Designing a minibinder against bacterial Hsp20

The target is the bacterial heat shock protein Hsp20.

Target sequence: MEDFDPANKIVLVHGIISDKIGKLIDYSEKMKRSISETSIPLMDIIDTGENLEIFAELPGVKLDDFNVLLYEEYLIIEGNKIADKPDCKVTFFRMERTFTPFRRIVRLPHEVDESDISAKLKDGVLIIKIKRK

Starting binder: MKYDELKDQVKEIYKKAEKVIQKNSSLKVLKEMKKEVEELIEELKKIRPIGPPEGNGFSKLLRAAISGFELIVEILDIMIEYKEEEEKQ

The two are predicted to dock like this:
Amino acid sequence: MEDFDPANKIVLVHGIISDKIGKLIDYSEKMKRSISETSIPLMDIIDTGENLEIFAELPGVKLDDFNVLLYEEYLIIEGNKIADKPDCKVTFFRMERTFTPFRRIVRLPHEVDESDISAKLKDGVLIIKIKRK
Amino acid sequence: MKYDELKDQVKEIYKKAEKVIQKNSSLKVLKEMKKEVEELIEELKKIRPIGPPEGNGFSKLLRAAISGFELIVEILDIMIEYKEEEEKQ
């Protein structure tokens, strides 16, 4: 009689699986605080004839602080602008900058080639270009 | 939004698969679980990160999670094969 011993195989692989999947779960839970589309970043969307182009204002946001995702006909810009913490004791005289999670959603028209999308961050502006068919 | 539902499904499917494996579930339950995990993998593959060609933070997380679910399918396949041999006796 052969015994399948799932405990040994589970122990060897469970830590790997848990780590791999858990990081995506943690990311997803962080983004649940942005349960709907936010008012920022402010953006323009234009059609140049050759491209659909999106210009999103993300001042002070680093490449590691947001993601651009394509899922079905939706282009999703999501992330979190986190304030630098002072190294010392400080007094705040005015605090107007926004440091909140953000999420914007763009429904792509059928006239674009979803296989030809580029994105770059320049001077605090995220520029996304999607080639037209 | 279907993208948000997909994110919730990642946690739900992982927990379900873990329980199904730990209980050494029946052949029917194993096959159903495998189908659910495979469907999740195909939906996750529809998420296309846009940006630097090298894996960024999210692109790496997504690829790792897909790899993790593919390992779950391998475990389920082994368990299914073992139970199919038991039923031939």
């Amino acid at each position: 009689m052969e015994d399948f011993d799932p405990a040994n195989k589970i122990v060897l692989v469970h830590g790997i699986i848990s780590d791999k999947i858990g990081k995506l779960i943690d990311y997803s839970e962080k983004m649940k605080r942005s349960i709907s589309e936010t008012s920022i970043p402010l953006m323009d969307i234009i059609d140049t004839g050759e491209n659909l182009e999106i210009f999103a204002e993300l001042p002070g946001v680093k490449l590691d602080d947001f993601n651009v995702l394509l899922y079905e006909e939706y282009l999703i810009i999501e992330g979190n602008k986190i304030a630098d913490k002072p190294d010392c004791k400080v007094t705040f005289f005015r605090m107007e900058r926004t440091f909140t999670p953000f999420r914007r959603i763009v429904r792509l028209p059928h006239e674009v080639d979803e296989s030809d999308i580029s994105a770059k961050l320049k001077d605090g502006v995220l520029i996304i270009k999607i080639k037209r068919k | 939004m279907k993208y948000d539902e997909l994110k919730d499904q990642v946690k739900e499917i992982y927990k379900k698969a873990e329980k199904v494996i730990q209980k050494n579930s029946s052949l029917k339950v194993l096959k159903e679980m495998k189908k659910e995990v495979e469907e999740l993998i195909e939906e996750l593959k529809k998420i296309r990160p846009i940006g630097p060609p090298e894996g960024n933070g999210f692109s790496k997380l997504l690829r790792a999670a897909i790899s993790g679910f593919e390992l779950i399918v391998e475990i389920l396949d082994i368990m299914i094969e073992y139970k199919e041999e038991e039923e031939k006796q």

All structures and outcomes here were computed by structure prediction, and none has been confirmed by experiment.

The first variant, K46D, replaced a lysine in the binder's second helix that lay against target Tyr71. It ranked far lower and was discarded. No reliable bound structure emerged, but a short, acidic aspartate may be unwelcome near target Glu72.

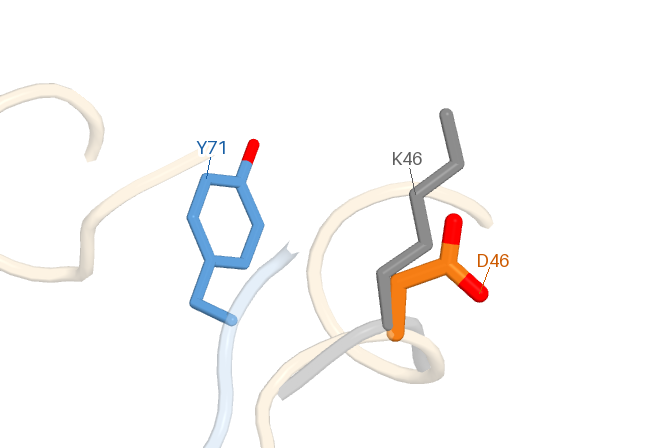
K46D overlaid on the earlier design's pose near target Tyr71, with the old side chain gray, the new one orange and target residues blue. Only one of the repeated predictions is pictured each time, with dashes for its possible hydrogen bonds; the text goes by what most predictions agree on, which may be fewer bonds.

In the same helix, L44F enlarged a leucine that only grazed target Leu24. Predicted binding was far weaker. The binder could not be placed with confidence; perhaps the ring disturbed its own core.

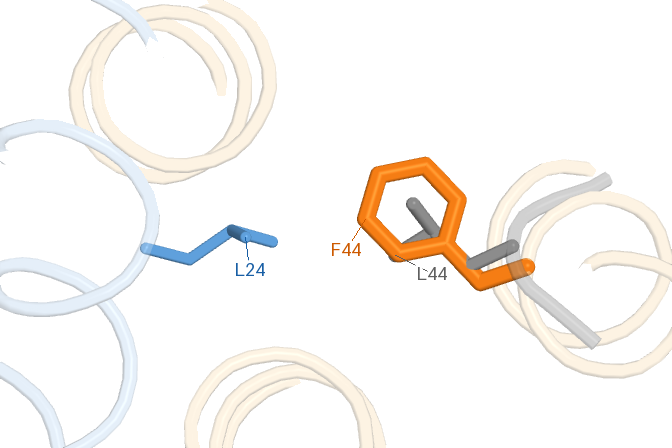
L44F overlaid on the earlier design's pose near target Leu24.

E43S and I47M came together. Binder Glu43 hydrogen-bonded to target Tyr71, and loop residue Ile47 touched target Leu69 and Tyr71. The pair ranked lower. Serine lost the hydrogen bond and methionine lost Leu69, so either could have loosened the hold on this target strand.

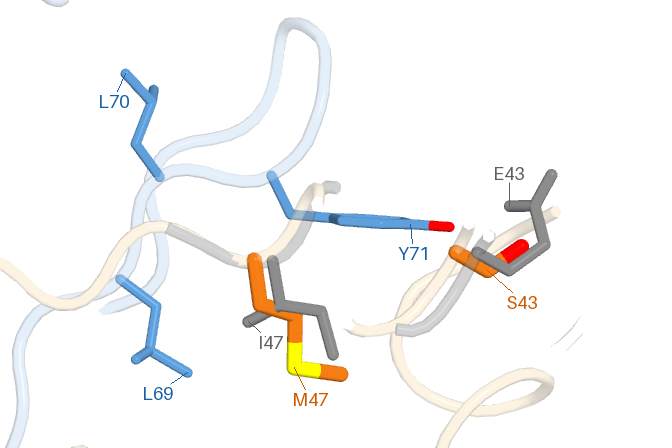
I47M and E43S with target Leu69, Leu70 and Tyr71.

F58K changed a phenylalanine in the third helix that nestled among target Leu24, Tyr27, Asn67 and Leu69. This variant fell far below the starting design, with no dependable binding arrangement. A charged chain probably cannot replace a ring in this largely nonpolar site.

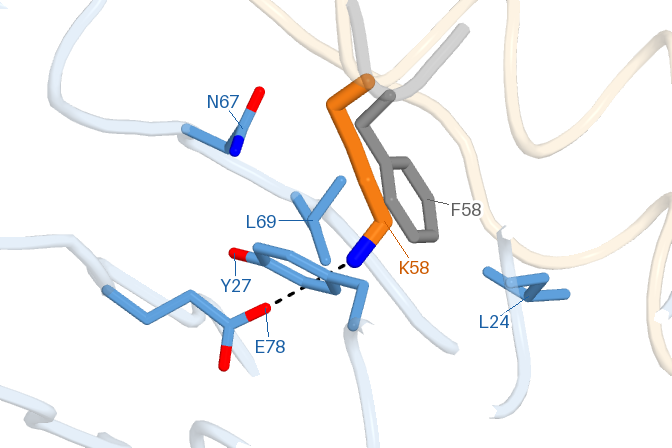
F58K with target Leu24, Tyr27, Asn67, Leu69 and Glu78.

A64D and I78E altered the same helix, where Ala64 met target Lys20 and Ile78 brushed target Lys9. The variant ranked higher and became the best design so far. Asp64 still lay against Lys20, while the binder's new Glu78 formed a salt bridge with Lys9. Acids plausibly suit these lysines, though neither mutation was tested alone.

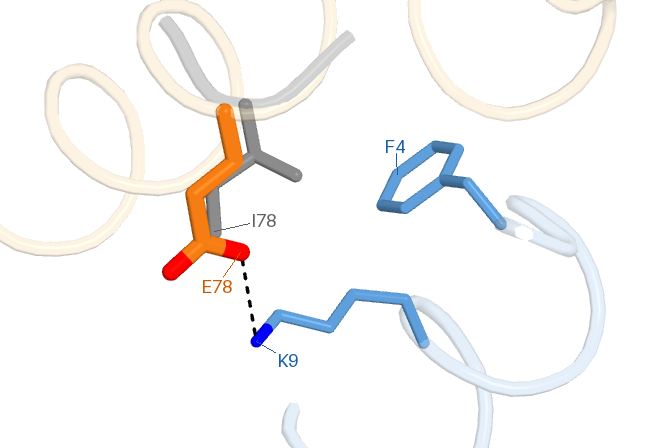
I78E with target Phe4 and Lys9.

D64S and E78D next revisited those two acids beside target Lys20 and Lys9. Predicted binding hardly changed, and neither was kept. Ser64 made little contact with Lys20, while Asp78 preserved the salt bridge and touched target Pro6. Charge at binder position 78 may matter more than length.

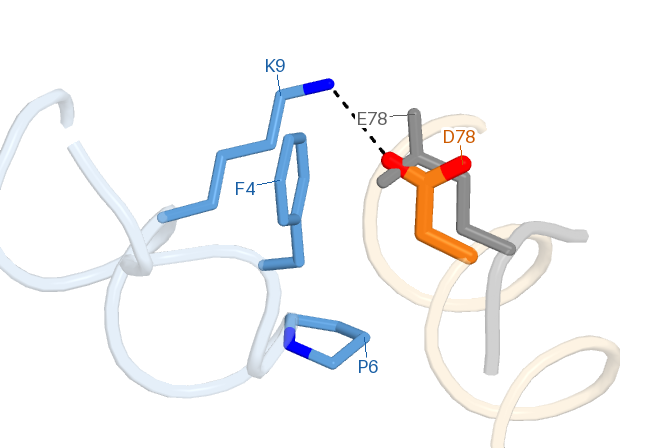
E78D with target Phe4, Pro6 and Lys9.

In the first helix, E18M replaced a glutamate hydrogen-bonded to target His14. Predicted binding was stronger, and the mutation was carried forward. Methionine rested against both His14 and target Ile10, suggesting that covering this surface was worth more than an exposed hydrogen bond.

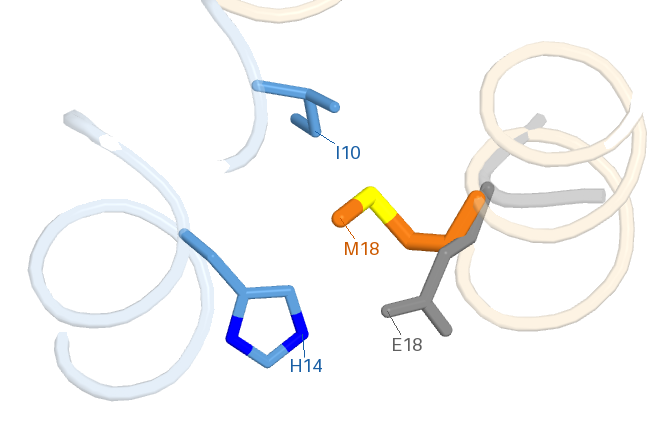
E18M with target Ile10 and His14.

R48G and E54K changed the binder's long loop. Arg48 lay along target Leu70, shared a backbone hydrogen bond with it and also bonded to the backbone of target Glu114; Glu54 had no lasting contact. The combination ranked below the best design so far. Gly48 retained only the backbone bond to Leu70, and Lys54 skimmed target Leu63. Lost side-chain contact and a floppier loop are plausible causes, though E54K may have contributed.

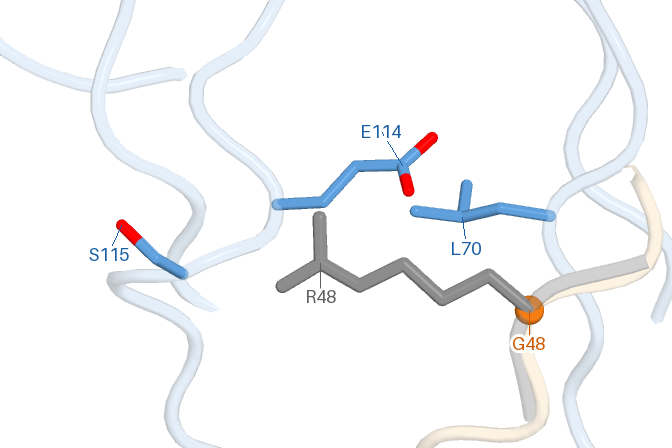
R48G with target Leu70, Glu114 and Ser115.

I72P put proline into the third helix, where isoleucine touched target Ile17. Weaker binding was predicted. The contact survived, so the cost more likely came from proline straining the helix, since it cannot donate a backbone hydrogen bond.

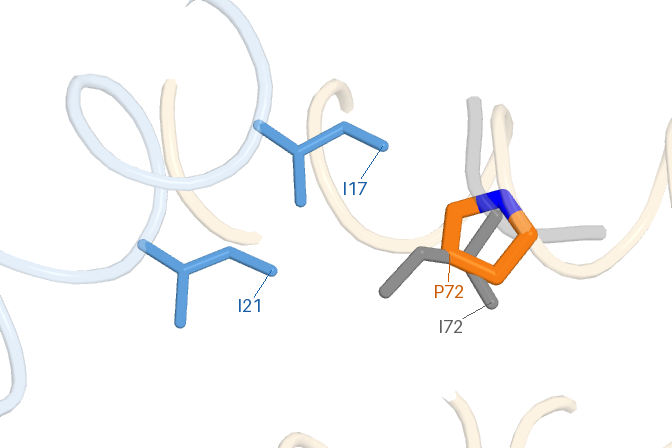
I72P with target Ile17 and Ile21.

Q22E altered a first-helix glutamine with no consistent target partner. The ranking held steady, and the mutation was left out. Glutamate just grazed target His14, apparently too peripheral to matter.

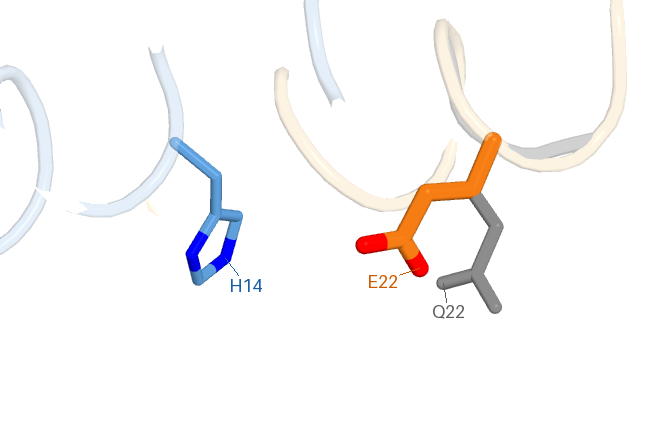
Q22E with target His14.

K46I and A65Q replaced the binder's lysine against target Tyr71 and its alanine against target Leu24. Together they ranked lower. Ile46 still touched Tyr71, and Gln65 kept Leu24 while bonding to the backbone of target Ile21, but the binder's first helix lost salt bridges to target Glu72 and Lys32. Glutamine may have crowded the interface, or the lysine's charge may have been missed, as with K46D.

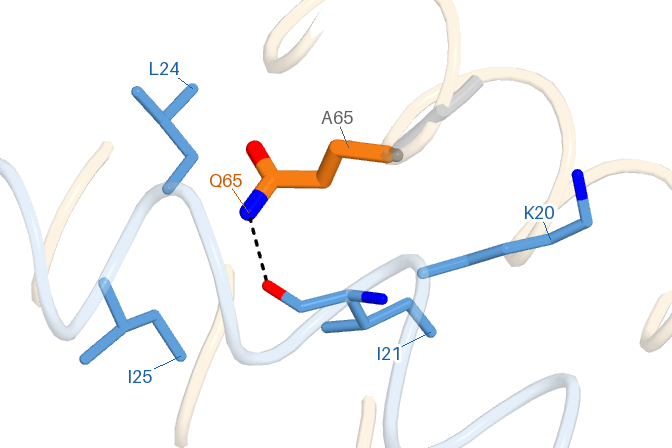
A65Q with target Lys20, Ile21, Leu24 and Ile25.

Y14F and G68A both faced target Ile17 and Ile21, which binder Tyr14 covered and Gly68 scarcely reached. Predicted binding stayed about level, and the pair was set aside. Phe14 kept both contacts and added target Ser18, while Ala68 sat more snugly against both isoleucines and target Lys20. The tyrosine hydroxyl seemed dispensable.

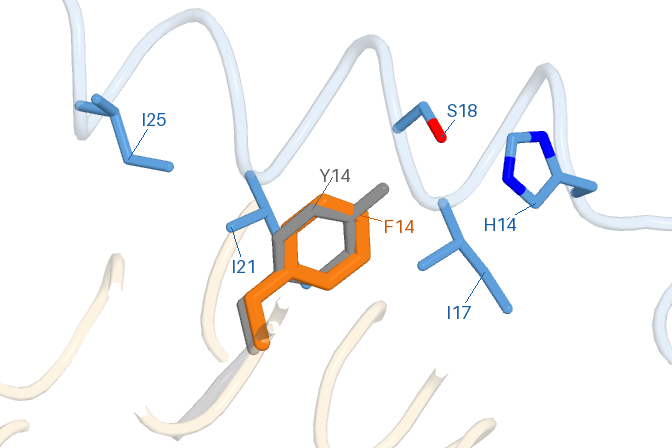
Y14F with target His14, Ile17, Ser18, Ile21 and Ile25.

K7M replaced a first-helix lysine that touched target Ser28 and formed a salt bridge with target Glu78, but also sat near the positive target Arg103. It ranked higher, giving a new best design so far. Met7 kept Ser28 and reached target Leu24. Nonpolar contact and relief from repulsion probably outweighed the lost salt bridge.

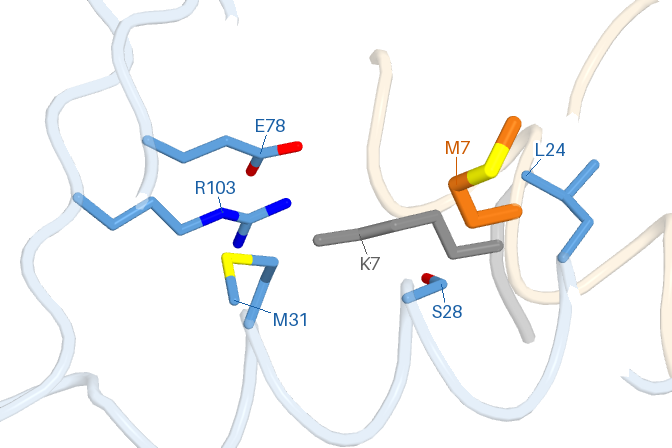
K7M with target Leu24, Ser28, Met31, Glu78 and Arg103.

R48K and S67E changed the loop arginine that held target Leu70 and Glu114, and a third-helix serine just within reach of target Lys20. The variant ranked about the same and was not adopted. Lys48 kept the backbone bond to Leu70 and leaned against target Glu114 and Ile117, while Glu67 formed a salt bridge with Lys20. The new contacts apparently brought no net gain.

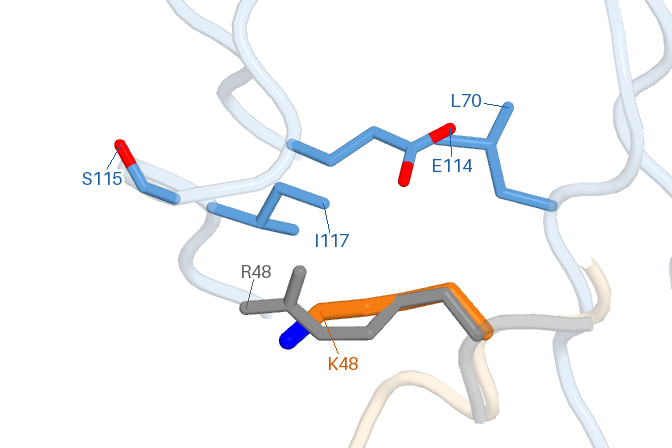
R48K with target Leu70, Glu114, Ser115 and Ile117.

R48K was then tried alone, on the same arginine beside target Leu70. Again, predicted binding was essentially unchanged, so arginine stayed. Lysine made the same contacts as before. Set beside the glycine variant, this suggests that either long, basic side chain can serve.

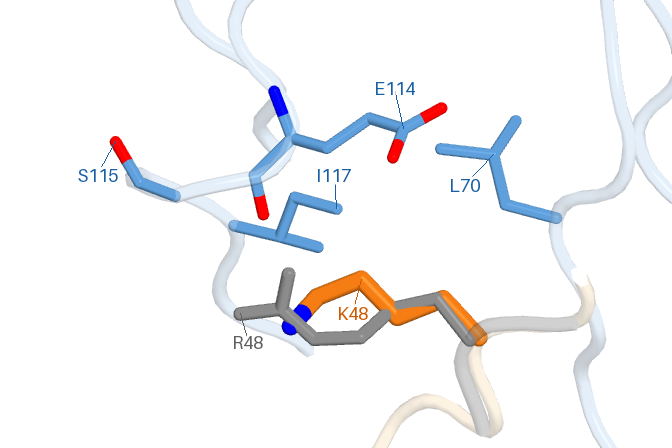
R48K alone with target Leu70, Glu114, Ser115 and Ile117.

Y14H and L61M replaced the binder's tyrosine over target Ile17, Ser18 and Ile21 and its leucine against target Lys23 and Tyr27. The result was a near tie, and neither was retained. Binder His14 lost only Ile17, and Met61 kept both partners. Both sites seemed to tolerate broadly similar side chains.

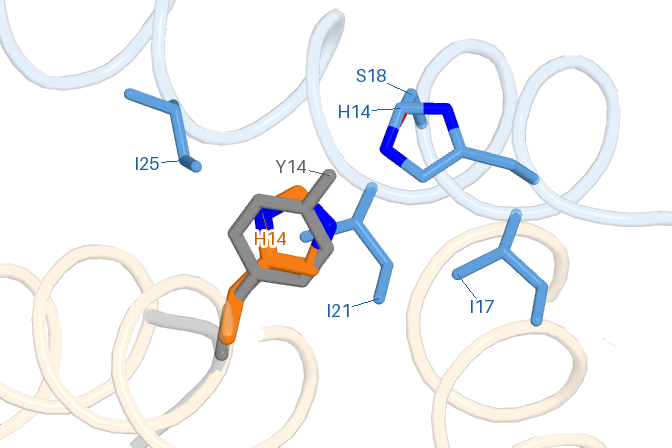
Y14H with target His14, Ile17, Ser18, Ile21 and Ile25.

P49I and P53S removed loop prolines, the first touching target Leu69 and the second lacking a regular partner. The ranking barely moved, and the prolines stayed. Ile49 kept Leu69, Ser53 bonded to the backbone of target Leu63, and binder Pro52 gained nonpolar contacts. Greater loop flexibility may have offset these additions.

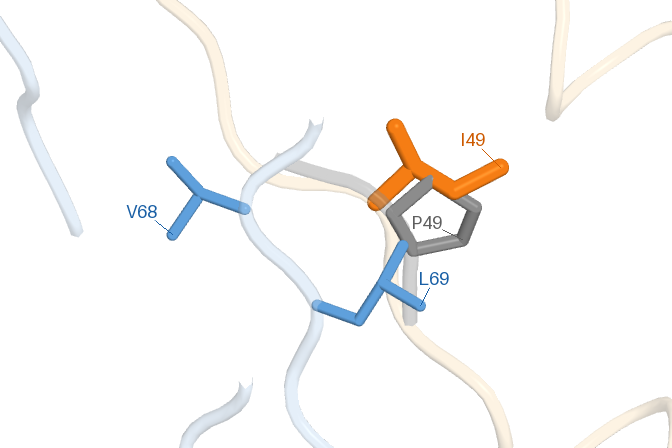
P49I with target Val68 and Leu69.

S67E by itself changed the binder serine at the fringe of target Lys20. It ranked level with the best design so far and was not kept. The salt bridge to Lys20 reappeared, and the contacts do not explain why it brought no benefit.

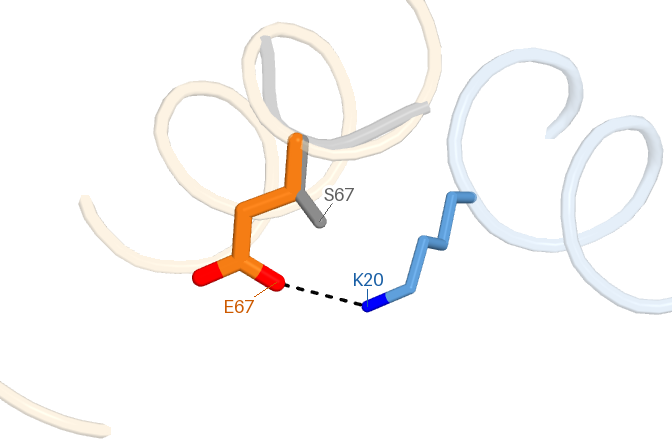
S67E with target Lys20.

The best design overall carried K7M, E18M, A64D and I78E. It ranked far higher than the starting binder, and its interface was predicted with confidence.

Final binder: MKYDELMDQVKEIYKKAMKVIQKNSSLKVLKEMKKEVEELIEELKKIRPIGPPEGNGFSKLLRDAISGFELIVEILDEMIEYKEEEEKQ

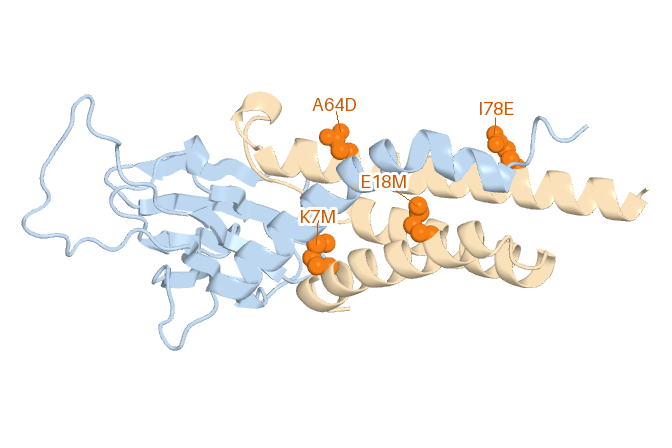
The final complex, with the target pale blue, the binder pale orange and side chains that differ from the start shown as orange spheres.

For this target, the predictions favor nonpolar coverage of its exposed helical face and neighboring strand. That means a ring at binder position 58 among target Leu24, Tyr27 and Leu69, methionine at 7 against target Leu24 and Ser28, and methionine at 18 against target Ile10 and His14. Binder position 14 accepted each ring tried over target Ile21.

Along the strand, the favored design holds target Tyr71 with binder Glu43, Lys46 and Ile47. Its loop pairs backbones with target Leu70 and Val68 through positions 48 and 50, with arginine or lysine at 48. Acids at binder positions 64 and 78, facing target Lys20 and Lys9, were favored as a pair, although another salt bridge from position 67 added nothing.

The predictions argue against lysine at binder position 58, aspartate at 46, phenylalanine at 44 and proline at 72. Glycine at 48, glutamine at 65, isoleucine at 46, serine at 43 and methionine at 47 also warrant caution, though each ranked lower only alongside another mutation.